Scientist: The target is an ATP-binding protein from Tissierellia, possibly just one domain of it, with this sequence: MLNFIVGPSGSGKTKWLIDEANKDKKSGNGNIVFIDCDDSHIFSLDHDVRLVNAKDYGITSLDKLFGFIFGIVSMDYDVEKIYIDGIYSVIEINCDMLCKFKDDVDAYCKKHNLKVFMGIDIPREKLCKHAIESSIELKVE

Our starting design is a 67-residue minibinder: NKEEALRIWYRAMQYPSPTIAAMAREAYDEIAAEVPEEEREKVYKESKKEYKKYLKKKEKKKKKKNN

Predicted complex (target, then binder):
């Protein structure tokens, strides 16, 4: 299941994703992948979390991001969770694209016991119904 | 790590959608252009071997499920 992490600027989306990835590594037996727009968070992540720099790996569109997820999961059956942060800074994304991407990823997640968490900058109410149902809204503290 | 990226994109090219496969091939080719030829050949051969092994494992599961 793909879950969107939504909230205004400063709501802590990046912190939430990093904290969850580190917590899951402590408690899980599976492999964790963290896809980010750069390497700026490398020292904040547990060393056993696999950091993927989207620019270095050539992830320049949502279709490529989906293909990449398929590729990495098909190579490593132990990948259980993927965290995605900041990708909207390196690719253009709109609501229609996100809803299509969610449909594609959800269909794949059901077959492979995979959970994906993705931070986005689009307001929750602009998403399609099934994306809203799978969103986690963060609030400014 | 460009070699790791090549291995992942090789697998992504195997996705049955022509659109996704073409995007994965494009990404593969762009990264491959930045990798020395000897390393490209090694990674490609290893990727083919690992995928063939994966297909054999998947085929065995399919036969057991159908029998």
């Amino acid at each position: 299941m793909l879950n969107f992490i939504v909230g205004p600027s400063g709501s802590g989306k990046t912190k939430w994703l990093i904290d969850e990835a580190n917590k899951d590594k402590k408690s899980g037996n599976g492999n964790i992948v963290f896809i980010d727009c750069d390497d700026s968070h490398i020292f904040s992540l547990d060393h056993d979390v696999r950091l993927v720099n989207a620019k270095d790996y050539g992830i320049t569109s949502l279709d490529k991001l989906f293909g990449f997820i398929f590729g990495i999961v098909s190579m490593d059956y132990d990948v259980e969770k993927i965290y995605i942060d900041g990708i909207y800074s390196v690719i253009e994304i709109n609501c229609d694209m996100l809803c299509k991407f969610k449909d594609d990823v959800d269909a794949y997640c059901k077959k492979h016991n995979l959970k994906v968490f993705m931070g986005i900058d689009i307001p929750r109410e602009k998403l399609c119904k099934h994306a809203i149902e799978s969103s986690i809204e963060l609030k400014v503290e | 790590n460009k070699e790791e990226a090549l291995r992942i994109w090789y697998r992504a090219m195997q996705y049955p959608s022509p659109t996704i496969a073409a995007m994965a091939r494009e990404a593969y080719d762009e990264i491959a252009a930045e990798v020395p030829e000897e390393e490209r050949e090694k990674v490609y051969k290893e990727s083919k071997k690992e995928y063939k092994k994966y297909l054999k494992k998947k085929e065995k599961k399919k036969k057991k499920k159908n029998n």

How does it sit?

Colleague: All structures and binding effects here are computed, so however plausible, they remain unmeasured. The binder's first helix lies across a largely helical, hydrophobic patch, with I8, W9, R11 and A12 against a target surface that includes G67, F68, G71 and M75. Binder E4 forms a salt bridge with target R50 and a hydrogen bond to target Y57. The binder's loop residue Y15 meets target F66 and F70, its second helix covers target D63 and K64, and its third reaches target Y77.

Scientist: Where does the binder swap A12Y stand against the start in predicted binding?

Colleague: Far behind. Alanine in the first helix rests on target G67, whereas with tyrosine no reliable bound arrangement emerges. Glycine has no side chain and lets a helix approach closely, so a bulky ring probably has no room. The start remains the parent, our best design so far.

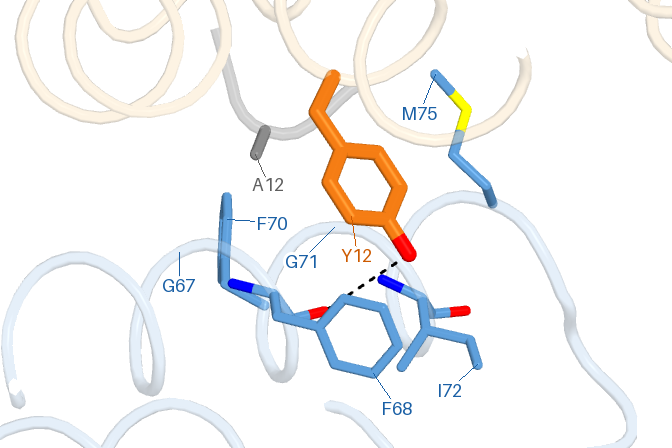
A12Y near target G67, F68, F70 and G71, with the old side chain gray, the new one orange and target residues blue. The close-ups each come from a single predicted structure, whose polar contacts are dashed; the text follows the consensus of the predictions, so the two can differ.

Scientist: Does R7M cost us anything?

Colleague: No, predicted binding holds about level. Both side chains lie against target M75 from the first helix, suggesting that arginine's flexible stem matters more there than its charge. The parent stays.

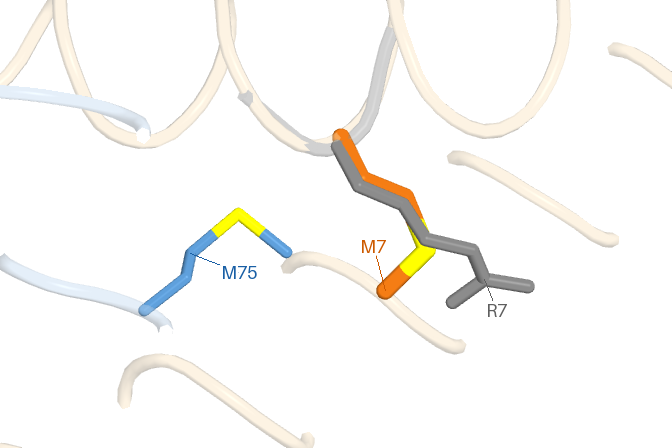
R7M beside target M75.

Scientist: Does the K58E candidate hold on as well as before?

Colleague: Yes, and it is predicted to do better. Lysine in the third helix has no lasting target contact, while glutamate hydrogen-bonds to target Y77. A carboxylate is a good acceptor for a tyrosine hydroxyl, which may explain the gain. Binder E26 also settles against target K64, though binder M23 leaves target D63. This becomes the parent.

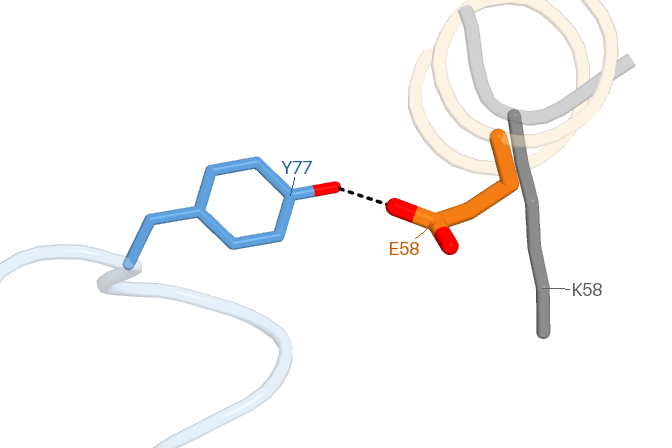
K58E beside target Y77.

Scientist: Does E26W strengthen the hold?

Colleague: No, modelled binding weakens. Glutamate in the second helix lies along target K64 and forms a salt bridge with it. Tryptophan only grazes that lysine, and binder A27 loses it too. The ring apparently cannot replace the charge pairing, so we keep glutamate.

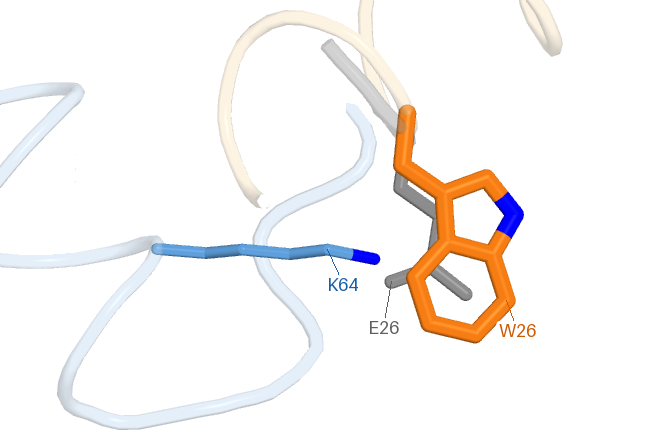
E26W beside target K64.

Scientist: Should I prioritize W9L when choosing binders to make?

Colleague: No, expected binding falls sharply. Tryptophan in the first helix contacts target I59, K64 and F68 and hydrogen-bonds to the backbone of target Y57. Leucine reaches only target G67. The binder's N-terminus picks up backbone bonds to target D56, but binder E4 loses its hydrogen bond to target Y57. Leucine seems too small to anchor the helix the same way, and the parent stands.

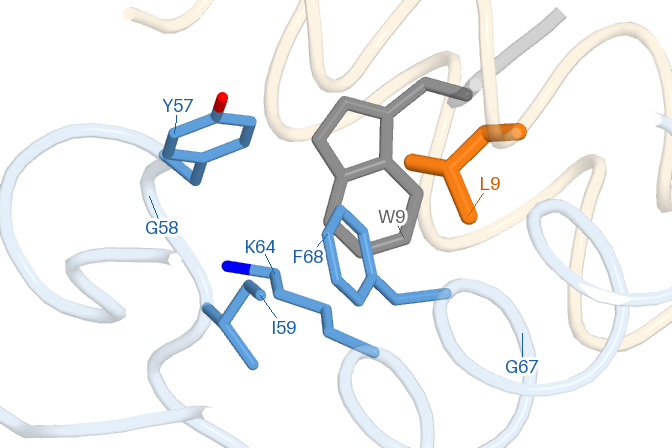
W9L among target Y57, I59, K64, G67 and F68.

Scientist: Where does R11E land relative to the parent?

Colleague: Far behind in the predictions. In the parent, this first-helix arginine lies over target G71 and M75 and hydrogen-bonds to target S74, including its backbone. Glutamate keeps the first two contacts but loses those bonds, plausibly because it is shorter and cannot donate to a backbone carbonyl. Arginine stays.

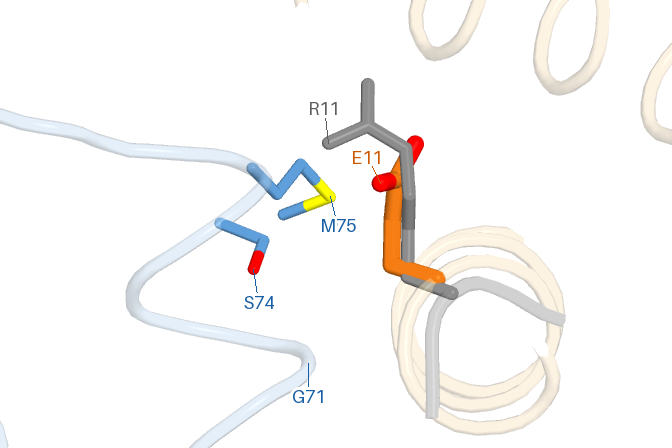
R11E near target G71, S74 and M75.

Scientist: Is there a price for A12V?

Colleague: Yes, computed binding drops. Valine still meets target G67, but binder R7, I8 and W9 lose contact with target M75, I72 and I59, respectively. Even this modest extra bulk may prop the helix away from the surface. We keep alanine.

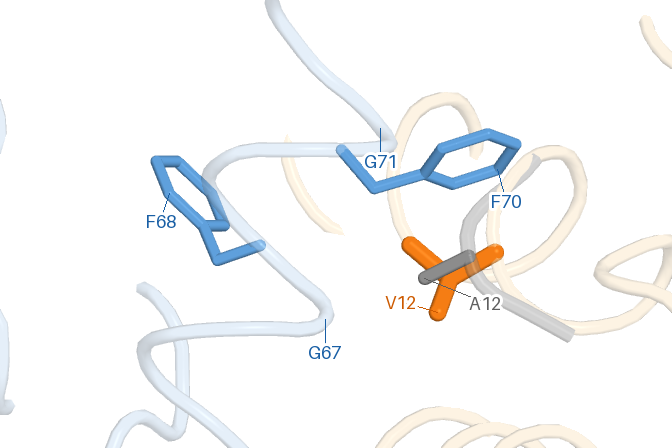
A12V near target G67, F68, F70 and G71.

Scientist: Does M23L hold on as well as the parent?

Colleague: Yes, about as well in the model. Methionine in the second helix touches target K64, and leucine adds target D63. However, binder E26 and A27 no longer nestle against that lysine, so the changes may cancel. The parent is unchanged.

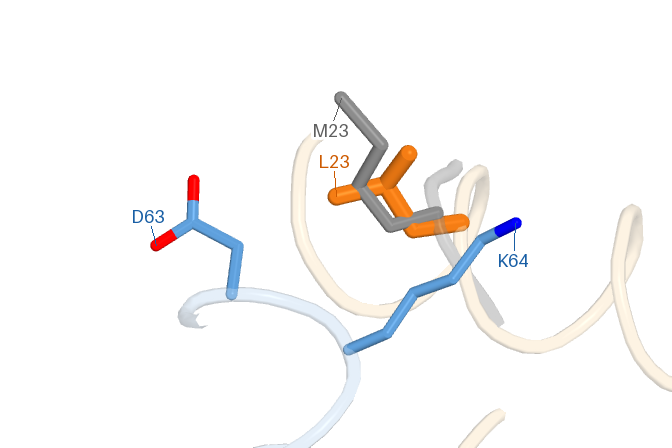
M23L beside target D63 and K64.

Scientist: Does W9F tighten binding?

Colleague: No, it is predicted to loosen it, though less than leucine does. Phenylalanine retains target K64 and F68 but loses target I59 and the backbone bond to target Y57, despite a new salt bridge from binder E30 to target K64. An aromatic ring seems to do part of the job, with tryptophan's size and ring NH doing the rest. Tryptophan stays.

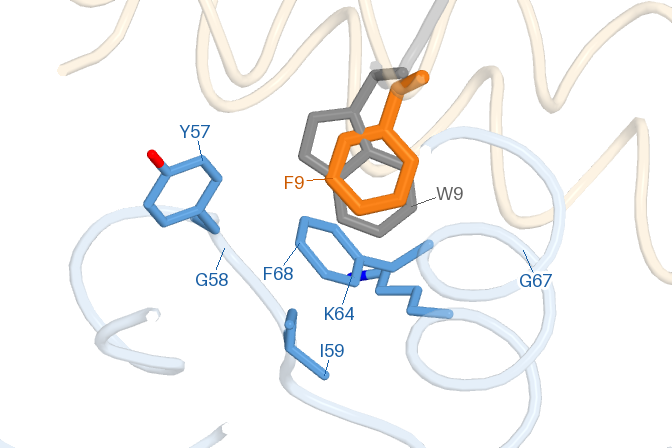
W9F among target Y57, I59, K64 and F68.

Scientist: Should A12M go high on my list?

Colleague: No, predicted binding is far worse. Alanine's fit against target G67 gives way to a complex that cannot be placed with confidence. Methionine is flexible, yet fails as tyrosine does, and with valine also behind, size is the likely problem. We stay with the parent.

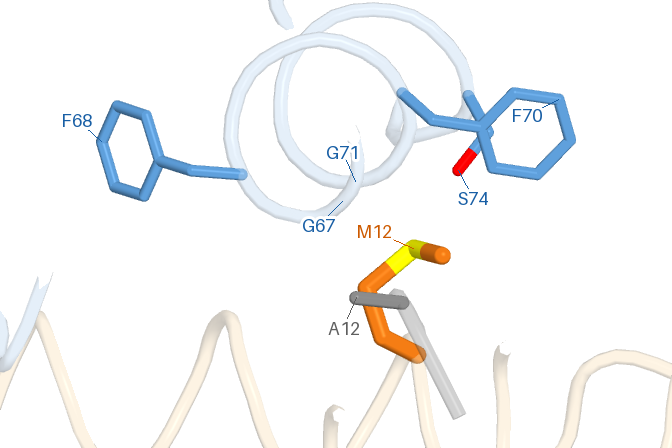
A12M near target G67, F68, F70, G71 and S74.

Scientist: How does R7I compare with the parent?

Colleague: It is computed to be far behind. Isoleucine still touches target M75, so that contact doesn't explain the drop. Elsewhere, binder Y54 loses target Y77 and binder E26 fits less closely against target K64. Since methionine is tolerated, branching near the backbone may disturb how the helix sits, but that is a guess. Arginine stays.

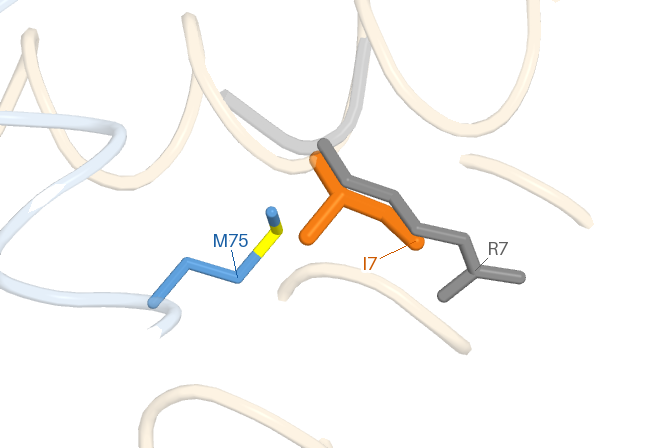
R7I beside target M75.

Scientist: Do we give anything up with R11T?

Colleague: Yes, some predicted binding. Threonine keeps only target G71, losing target M75 and the hydrogen bonds to target S74, while binder Y54 leaves target Y77. Both replacements here lose those bonds, which suggests arginine's reach and donor groups matter. Glutamate's charge may account for its larger penalty. The parent stands.

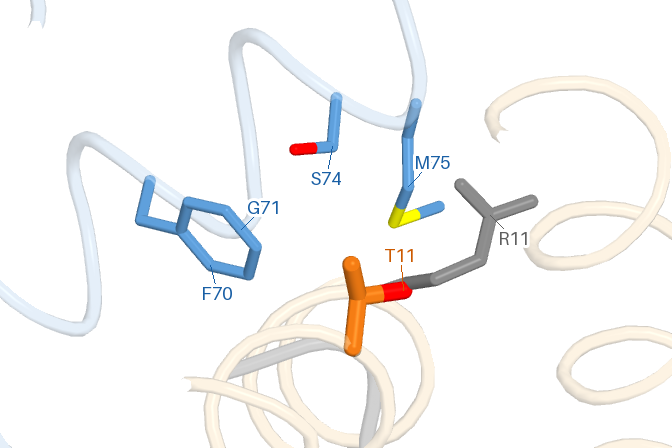
R11T near target F70, G71, S74 and M75.

Scientist: Does the K57Y candidate keep its hold?

Colleague: Yes, expected binding is about the same. The binder's third-helix lysine has no persistent contact, whereas tyrosine rests against target Y77, and binder R11 moves against target S74. The added contacts bring no clear benefit, so the swap is not carried forward.

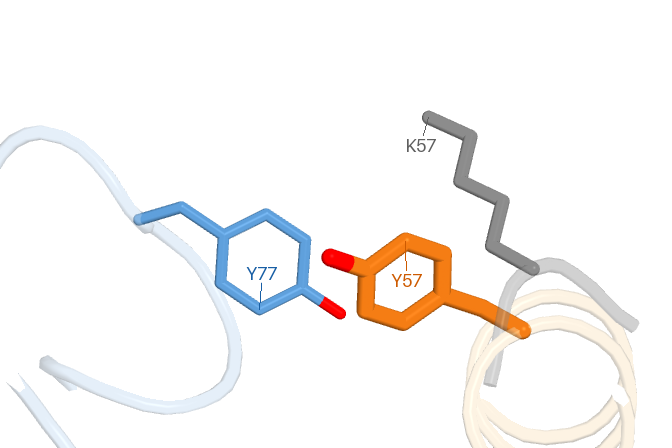
K57Y beside target Y77.

Scientist: Does Q14Y improve binding?

Colleague: No, the model has it weaker. Glutamine in the first helix only brushes target F70, and tyrosine gets no more out of it. Binder E26 and A27 also lose close contact with target K64, though the local contacts don't show why. We keep glutamine.

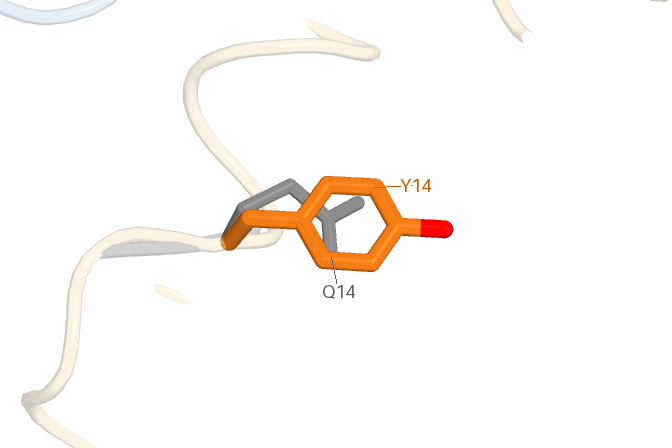
Q14Y, with no target residue close enough to be drawn.

Scientist: Is M23A worth prioritizing?

Colleague: Yes, predicted binding rises. Methionine meets only target K64, while alanine meets both D63 and K64. Binder R11 gains contact with target F70 and S74, and binder Y54 with F70, although binder R7 leaves target M75. Leucine also reaches D63 without a gain, so I infer that the smaller side chain helps the whole binder settle. This becomes the parent, with K58E retained.

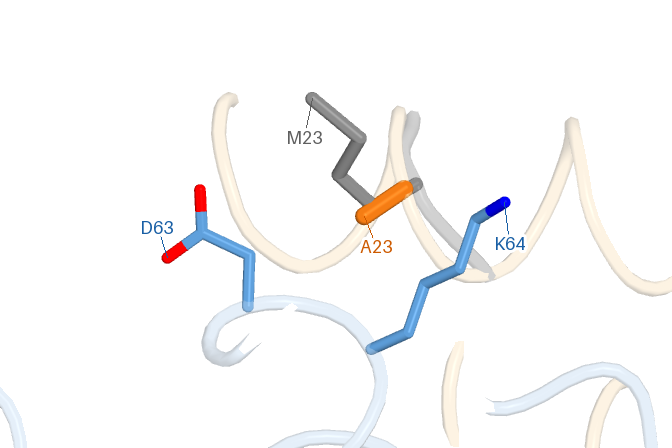
M23A beside target D63 and K64.

Scientist: Where does K57R stand against that parent?

Colleague: About level in the predictions. Binder K57 now lies against target Y77, and arginine does likewise. Both are long and positively charged, so they probably serve alike. Lysine stays.

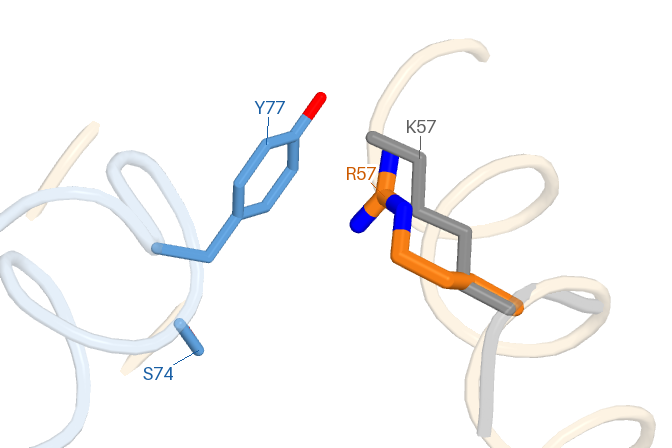
K57R near target S74 and Y77.

Scientist: Which design comes out best overall?

Colleague: The one carrying M23A and K58E, which has a confidently modelled interface and is predicted to bind far better than the start: NKEEALRIWYRAMQYPSPTIAAAAREAYDEIAAEVPEEEREKVYKESKKEYKKYLKKEEKKKKKKNN

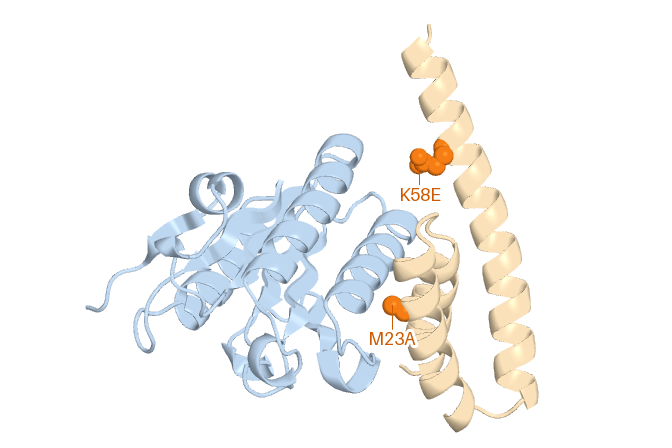
The whole final complex, with the target pale blue, the binder pale orange and the side chains that differ from the start as orange spheres.

Scientist: What does this target want from a binder?

Colleague: The predictions favor a helix lying close over target G67 and G71, with a tiny side chain at binder position 12. Beside it, they favor tryptophan at 9, for its broad hydrophobic contact and bond to the target Y57 backbone, and arginine at 11 to bond with target S74. Binder E4, I8, Y15 and I20 also line the interface, though no swap tests them.

In the binder's second helix, they favor alanine at 23 and glutamate at 26 to pair with target K64. In the third, they favor glutamate at 58 as a partner for target Y77, while binder position 57 tolerates lysine, arginine or tyrosine.

They argue against bulk at binder position 12, smaller side chains at 9 or 11, isoleucine at 7, tyrosine at 14 and tryptophan at 26. Close fit and well-placed polar partners appear to count for more than added hydrophobic bulk.